User: What is the target here, and where does the antibody sit on it? I have these two sequences.
Target: MKTKDDAYAAFERLMNEKEIFRDETLSFEDICAEAGADPEELEKRLIAELGYRGEELVSAYRRIEKVP
Starting antibody, heavy and light variable domains: VH: EVKLVESGGGLVQPGGSLKLSCAASGITFSSYDMSWVRQTPEKRLEWVAYINSDSSKIYYPDTVKGRFTISRDNAKNSLYLQMSSLRSEDTAMYYCARMAKNKYFGSGMLVWGAGTTVTVSS VL: DIQMTQSPSSLSASLGGKVTITCKASQDISNYLAWYQHKPGKGPRLLIQYTSILRPDIPSRFTGSGSGRDYSFSISNLEPEDIAIYYCLQYNSLYTFGGGTQLEIK

Computed backbone of the complex, before any changes:
Amino acid sequence: MKTKDDAYAAFERLMNEKEIFRDETLSFEDICAEAGADPEELEKRLIAELGYRGEELVSAYRRIEKVP
Amino acid sequence: EVKLVESGGGLVQPGGSLKLSCAASGITFSSYDMSWVRQTPEKRLEWVAYINSDSSKIYYPDTVKGRFTISRDNAKNSLYLQMSSLRSEDTAMYYCARMAKNKYFGSGMLVWGAGTTVTVSS
Amino acid sequence: DIQMTQSPSSLSASLGGKVTITCKASQDISNYLAWYQHKPGKGPRLLIQYTSILRPDIPSRFTGSGSGRDYSFSISNLEPEDIAIYYCLQYNSLYTFGGGTQLEIK
């Protein structure tokens, strides 16, 4: 398991750089597994930092239109 | 819960100095960029200072450059604004704001304090 | 330096109605635009980020749209608690707020 800061950073790279959210077959828990993150701990941090529950955040990312 | 608490406001004469503080809790403070934003008596919002997490990048608008200094003490979870050469137009409610660290959810001011009042008057 | 022109400076509307506020940037800001609500005695509240993305706790009657230099914010089904000052913020290059819009409910 990565530390809490390392896991958060890995999750953000997957979301923002790799755009893993575009794979609609992956749940929040699946993305956490890819990041090496505990879903419950990461979700607490996401709520504190961004104001989103995990599933809400993934859904919000998926509403961002792809730039050609 | 993220909490930002400003203090140090008060009444000061033109040309005077004042140091504002912002105490942060509920976050890993050292990970976040921070800003000061003020609301004038005319209800305009104006960004007045930015500092990144390790203090290596600091920005001011021209209206306060050379008079205001933003700083932080990550060990104390604290943000500061040293104001000098104060003018009547610096009268405002000053807010501490945590900048978001996310490409989409946002690079703007995500979490704000309740503010501290600075009055510059003779 | 990016200037933001927010219109109107004040407006009055009926309960249950709809209002629209606009912000025009002096240059392309690539959708890096947020909308804030500000009530006395509290810090501003972020409503919408990245032009149209609503914060989780904000009702869907708040909407945002736009691109390039031209952005809009709307509130439908107006409620008494919507009385506030609303601001846009560009965050493409440093930070510039619009001049604000005072909303009143008649």

Advisor: The target is a DUF4250 domain-containing protein from a Bacteroidales bacterium, a small and largely helical protein. The starting antibody sits on a patch that mixes greasy residues (target Leu50, Leu57, Ala60, Ile64), aromatic ones (Tyr52, Tyr61) and acidic ones (Glu49, Glu56). Heavy CDR-H3 covers most of it, while light CDR-L2 touches the edge around Tyr52 and Ile64. Residues are numbered sequentially along each chain. Everything said here about structure and binding is what a prediction model expects, not a measurement, and real binding may differ.

User: The first step combines heavy Ser31 to Glu, heavy Phe105 to Trp and light Ile53 to Val. After these mutations, is the binding going down?

Advisor: In the starting design, heavy Phe105 in CDR-H3 lies against target Tyr52, Leu57, Ala60, Tyr61 and Ile64. Light Ile53 in CDR-L2 rests on Ile64, and heavy Ser31 in CDR-H1 only grazes Arg45. Yes, binding is predicted to go down, so the start remains the incumbent. The model can no longer place the antibody confidently, so there are no new contacts to read. Trp may be too bulky for Phe105's place, but the three mutations came together and the blame can't be divided.

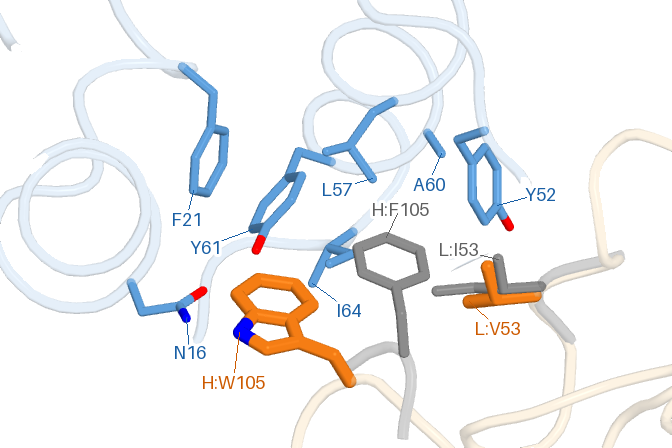
Heavy Phe105 to Trp and light Ile53 to Val, old side chains gray and new ones orange, near target Tyr52, Leu57, Tyr61 and Ile64 in blue. The close-ups each come from a single predicted structure, whose polar contacts are dashed; some don't hold up in repeat predictions, and the text doesn't count them.

User: What happens to binding if we go with heavy Tyr104 to Pro?

Advisor: Heavy Tyr104, also in CDR-H3, packs against target Tyr61 and Ile64. Binding is predicted to get weaker, and the start stays the incumbent. The placement becomes uncertain again. Pro has no aromatic ring to cover those two residues, which probably matters.

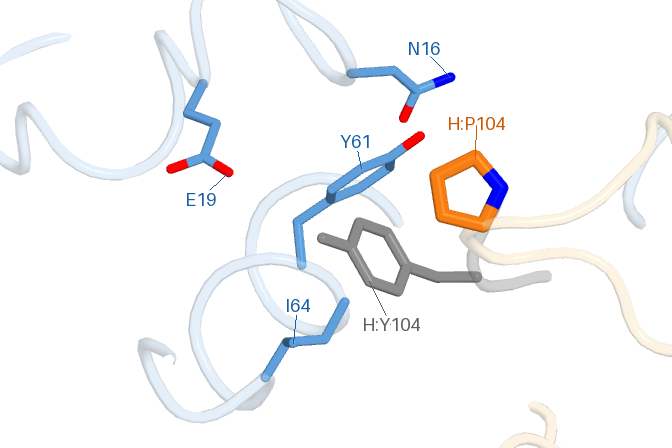
Heavy Tyr104 to Pro, with target Asn16, Glu19, Tyr61 and Ile64.

User: Would heavy Gly26 to Lys, heavy Ser31 to Arg and heavy Tyr104 to Lys together be a gain or a loss?

Advisor: Gly26 has no steady contact with the target, Ser31 just grazes target Arg45, and Tyr104 covers Tyr61 and Ile64. The prediction is a loss, and the incumbent is unchanged. No reliable pose comes out. All three new side chains are positively charged, and Arg31 would sit near the target's own Arg45, so repulsion may contribute. Which mutation does the harm is not separated.

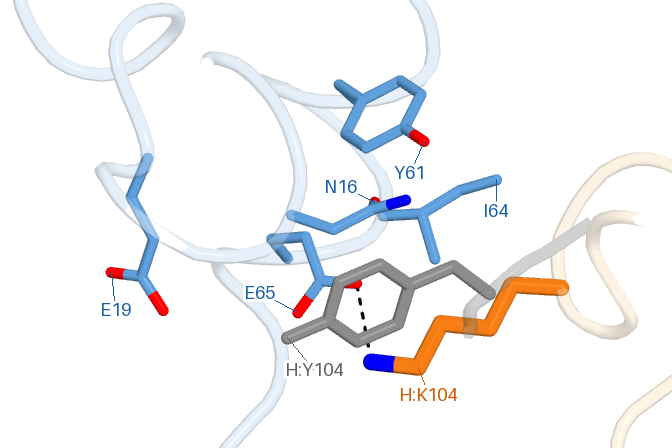
Heavy Tyr104 to Lys, with target Asn16, Glu19, Tyr61, Ile64 and Glu65.

User: Now the light chain: if Leu54 in CDR-L2 becomes Val, does the binding drop?

Advisor: Light Leu54 makes only marginal contact with target Tyr52. Even so, yes, a drop is predicted, and the start is still the incumbent. The model loses confidence in the pose, and the contacts don't explain why so small a trim should matter.

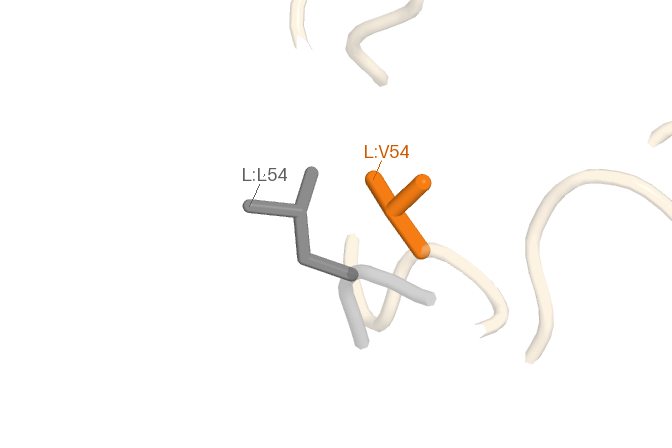
Light Leu54 to Val, with no target residue close enough to be drawn.

User: What happens if we go with heavy Tyr32 to Gly, heavy Ala100 to Ser and heavy Asn102 to Leu?

Advisor: Tyr32, in CDR-H1, hydrogen-bonds to target Glu49 and packs on it. In CDR-H3, Ala100 has no steady contact, and Asn102 hydrogen-bonds to Tyr61. Binding is predicted to improve by a large margin, so this triple mutant becomes the incumbent.

Gly32 touches nothing, but Leu102 now packs among target Phe11, Glu12, Met15 and Leu50, and Ser100 packs on Leu50. Nearby, heavy Val2, Ile27 and Thr28 gain contacts with Ala48, Glu49 and Arg45. A greasy Leu suits that largely greasy spot better than a polar Asn, a likely part of the gain, though the shares of the three mutations are unknown.

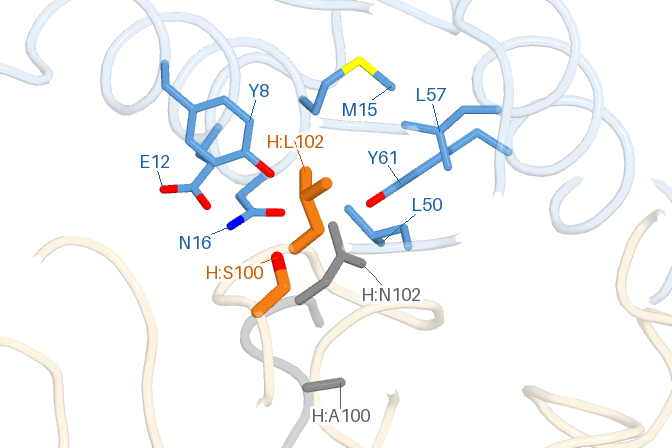
Heavy Asn102 to Leu and heavy Ala100 to Ser, with target Tyr8, Glu12, Met15, Leu50 and Tyr61.

User: On that new incumbent, would heavy Phe105 to Leu be a gain or a loss?

Advisor: Phe105 now packs on target Ala60, Tyr61 and Ile64. The prediction is a gain, and a large one, so Leu105 is carried forward. It keeps all three contacts, and its backbone adds a hydrogen bond to Tyr61. Elsewhere, heavy Tyr104 gains a hydrogen bond to Glu19, the backbone of heavy Thr28 gains one to Glu49, and light Ile53 reaches Arg63. Leu is smaller than Phe but still greasy, which may let the loop settle closer.

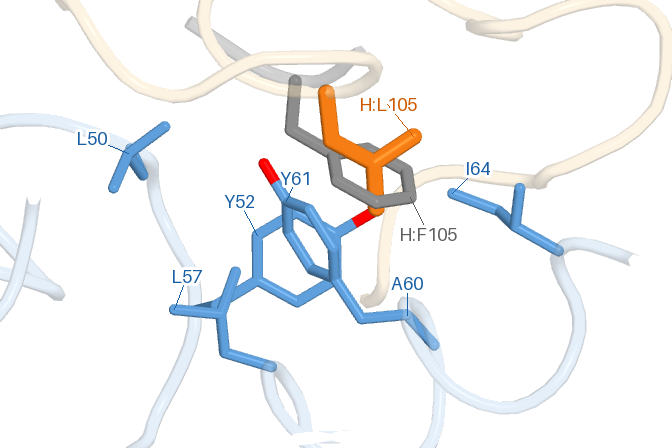
Heavy Phe105 to Leu, with target Leu57, Ala60, Tyr61 and Ile64.

User: Next come heavy Tyr104 to Pro, light Tyr50 to Ile and light Arg55 to Leu. Is the binding going down after these mutations?

Advisor: Heavy Tyr104 bonds to target Glu19 and packs on Tyr61 and Ile64. In CDR-L2, light Tyr50 packs on Ile64, and the side chain of light Arg55 hydrogen-bonds to the backbone of Leu50. Yes, it is predicted to fall a long way, and the incumbent stays. The pose is no longer dependable. Neither Pro nor Leu can replace the side-chain hydrogen bonds of Tyr104 and Arg55, a plausible cause, but the effects can't be told apart.

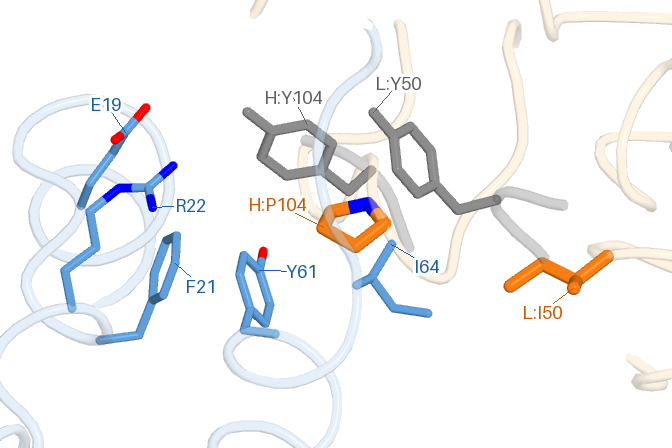
Heavy Tyr104 to Pro and light Tyr50 to Ile, with target Glu19, Phe21, Arg22, Tyr61 and Ile64.

User: What happens to binding with heavy Leu105 to Val?

Advisor: Leu105 packs on target Ala60, Tyr61 and Ile64, with its backbone bonded to Tyr61. Binding is expected to weaken, so Leu105 stays. Val105 keeps only the packing on Tyr61, while heavy Ser100 loses Leu50 and light Ile53 loses Arg63. Val is shorter than Leu and probably fills the space less well.

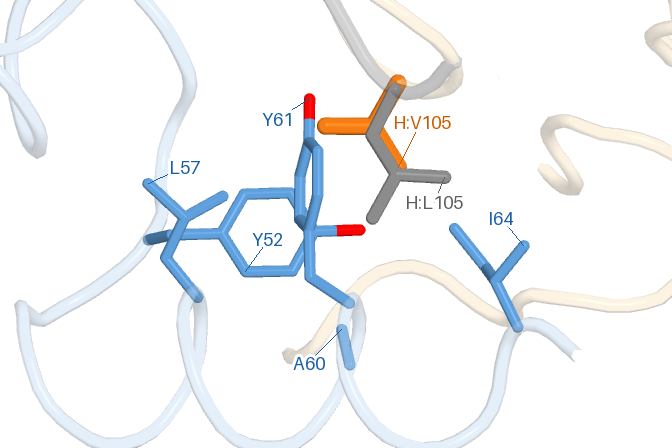
Heavy Leu105 to Val, with target Tyr52, Leu57, Ala60, Tyr61 and Ile64.

User: Would heavy Ser100 to Asn, heavy Lys103 to Arg and light Pro56 to Gly be a gain or a loss?

Advisor: Ser100 packs on target Leu50, the backbone of Lys103 bonds to Asn16 and Tyr61, and light Pro56, in CDR-L2, packs on Tyr52 and Glu56. A loss, by a wide margin in the prediction, and the incumbent holds. The antibody takes a different pose: Asn100 packs on Glu49, the backbone of Arg103 bonds to Glu12, and Gly56 makes a backbone-to-backbone bond with Leu50. Gly has no side chain to pack as Pro does, which may contribute, but the three mutations are not separated.

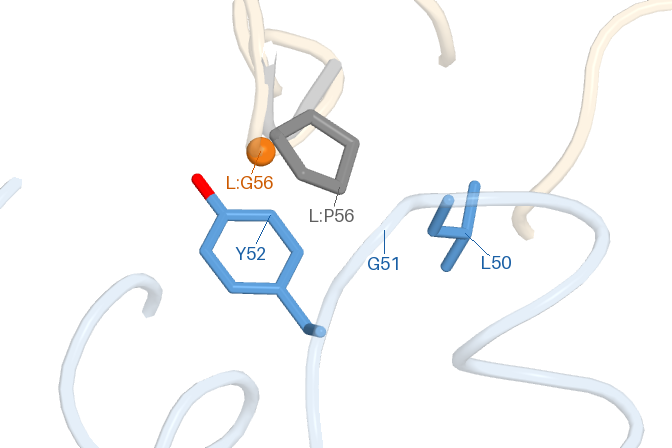
Light Pro56 to Gly, the old antibody laid onto the new pose, with target Leu50, Gly51 and Tyr52.

User: If heavy Leu102 becomes Thr, does the binding go down?

Advisor: Leu102 packs on target Glu12, Met15 and Leu50. Yes, it is predicted to go down sharply, and Leu102 is kept. Thr102 touches Leu50 and Tyr61 but gives up Glu12 and Met15. Heavy Tyr104 gains packing on Glu19 and Phe21, which evidently doesn't compensate. Thr is smaller and more polar than Leu, so it likely fills this greasy spot poorly.

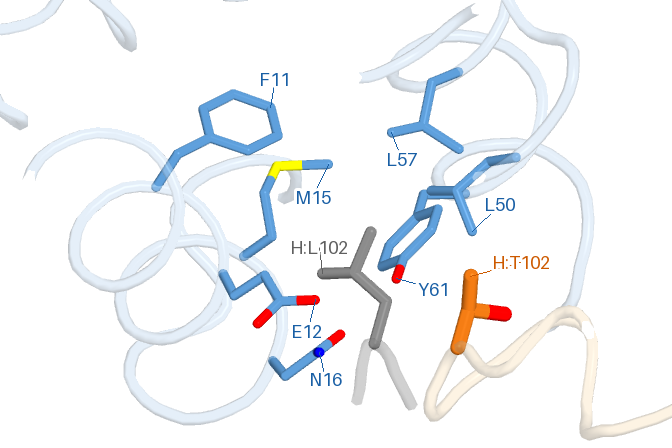
Heavy Leu102 to Thr, with target Phe11, Glu12, Met15, Leu50 and Tyr61.

User: What happens if we go with heavy Arg98 to Gln?

Advisor: Arg98, at the start of CDR-H3, forms a salt bridge with target Glu49. Binding is predicted to become much weaker, and the incumbent stands. Gln98 has no steady contact, the pose shifts, and heavy Val2 and Ile27 lose their packing on Ala48 and Glu49. Gln is neutral, so it can't replace the charge pairing with Glu49.

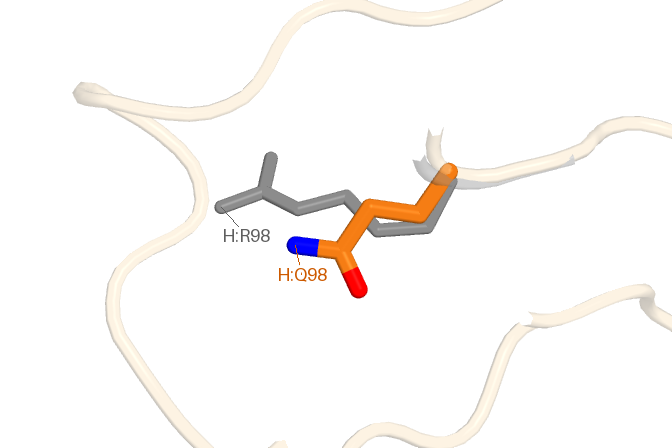
Heavy Arg98 to Gln, the old antibody laid onto the new pose, with no target residue close enough to be drawn.

User: Would heavy Leu102 to Ile be a gain or a loss? It is just as greasy.

Advisor: The residue replaced is the same Leu102, against target Glu12, Met15 and Leu50. A loss again, and a large one by prediction, so Leu102 remains. The model finds no trustworthy pose. Since size and greasiness barely change, the different branching of Ile is the likely problem.

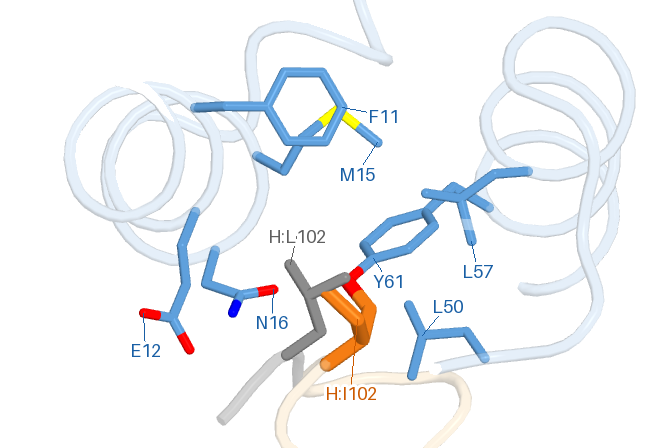
Heavy Leu102 to Ile, with target Phe11, Glu12, Met15, Leu50 and Leu57.

User: And heavy Tyr104 to Leu: is the binding going down after this mutation?

Advisor: Tyr104 bonds to target Glu19 and packs on Tyr61 and Ile64. Yes, far down in the prediction, and the incumbent is unchanged. The pose becomes unclear. Leu is greasy but has neither the ring nor the hydroxyl, so it can't make the bond to Glu19.

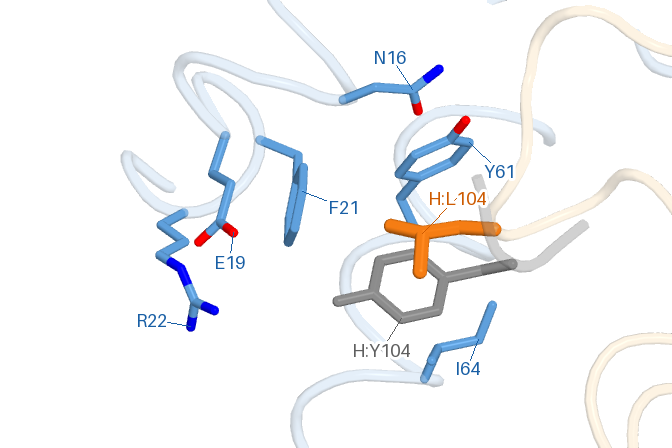
Heavy Tyr104 to Leu, with target Glu19, Phe21, Arg22, Tyr61 and Ile64.

User: What happens to binding with light Ile53 to Tyr?

Advisor: Light Ile53 packs on target Arg63. Binding is predicted to get much weaker, and Ile53 stays. The placement is uncertain once more. Tyr is much bulkier, and there may be no room for it here.

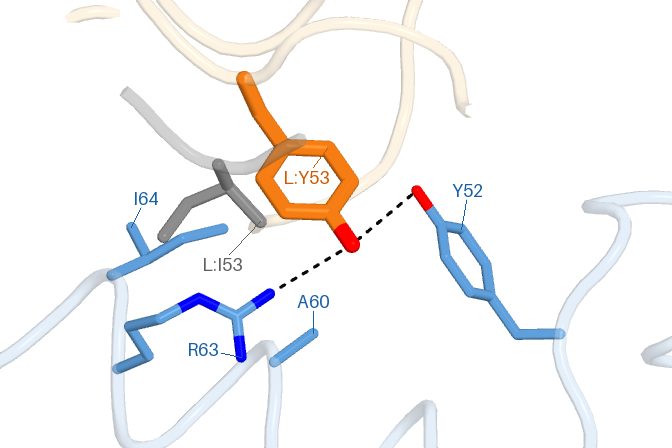
Light Ile53 to Tyr, with target Tyr52, Ala60, Arg63 and Ile64.

User: Would heavy Tyr104 to Glu be a gain or a loss?

Advisor: Here too, Tyr104 has its bond to target Glu19 and its packing on Tyr61 and Ile64. A loss, and a large one in the prediction, so the incumbent survives. No firm pose emerges. Glu lacks the ring and would bring a negative charge close to Glu19, which probably repels it.

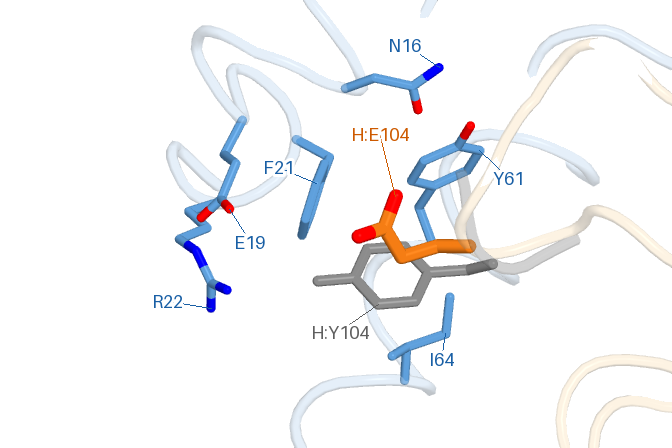
Heavy Tyr104 to Glu, with target Asn16, Glu19, Tyr61 and Ile64.

User: Which design is the best overall, then?

Advisor: It is the incumbent from the Phe105 to Leu step, predicted to be far better than the start. It carries four heavy-chain mutations, Tyr32 to Gly, Ala100 to Ser, Asn102 to Leu and Phe105 to Leu, and the light chain is unchanged.
Final antibody, heavy and light variable domains: VH: EVKLVESGGGLVQPGGSLKLSCAASGITFSSGDMSWVRQTPEKRLEWVAYINSDSSKIYYPDTVKGRFTISRDNAKNSLYLQMSSLRSEDTAMYYCARMSKLKYLGSGMLVWGAGTTVTVSS VL: DIQMTQSPSSLSASLGGKVTITCKASQDISNYLAWYQHKPGKGPRLLIQYTSILRPDIPSRFTGSGSGRDYSFSISNLEPEDIAIYYCLQYNSLYTFGGGTQLEIK

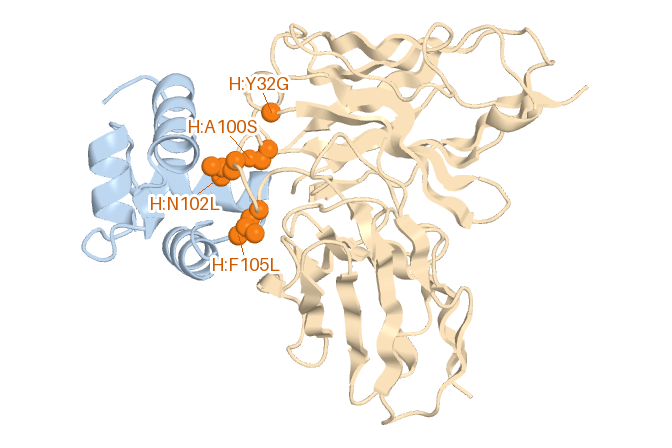
The whole final complex, target pale blue and antibody pale orange, with the side chains that differ from the start as orange spheres.

User: So what does this target want from a binder?

Advisor: The predictions favor a CDR-H3 that is greasy in the middle and anchored by a charge. Heavy 102 wants Leu against target Glu12, Met15 and Leu50; Thr and Ile both do far worse there. Heavy 105 also wants Leu, against Ala60, Tyr61 and Ile64: Phe is weaker, Val is too short, and Trp fared badly, though only in a combination. Heavy 104 wants Tyr, which offers a ring for Tyr61 and Ile64 and a bond to Glu19; Pro, Leu and Glu all lose, as does Lys within a combination. Heavy 98 wants a positive charge for Glu49, and neutral Gln is not enough.

On the light chain, keeping Ile53 and Leu54 is favored, with Tyr53 clearly disfavored. Arg55 and Pro56 look worth keeping, but they were changed only alongside other residues, so that is less certain. The same doubt covers Gly32 and Ser100, which arrived together with Leu102. What to avoid is bulk at light 53, negative charge near Glu19, and polar or poorly shaped side chains at heavy 102.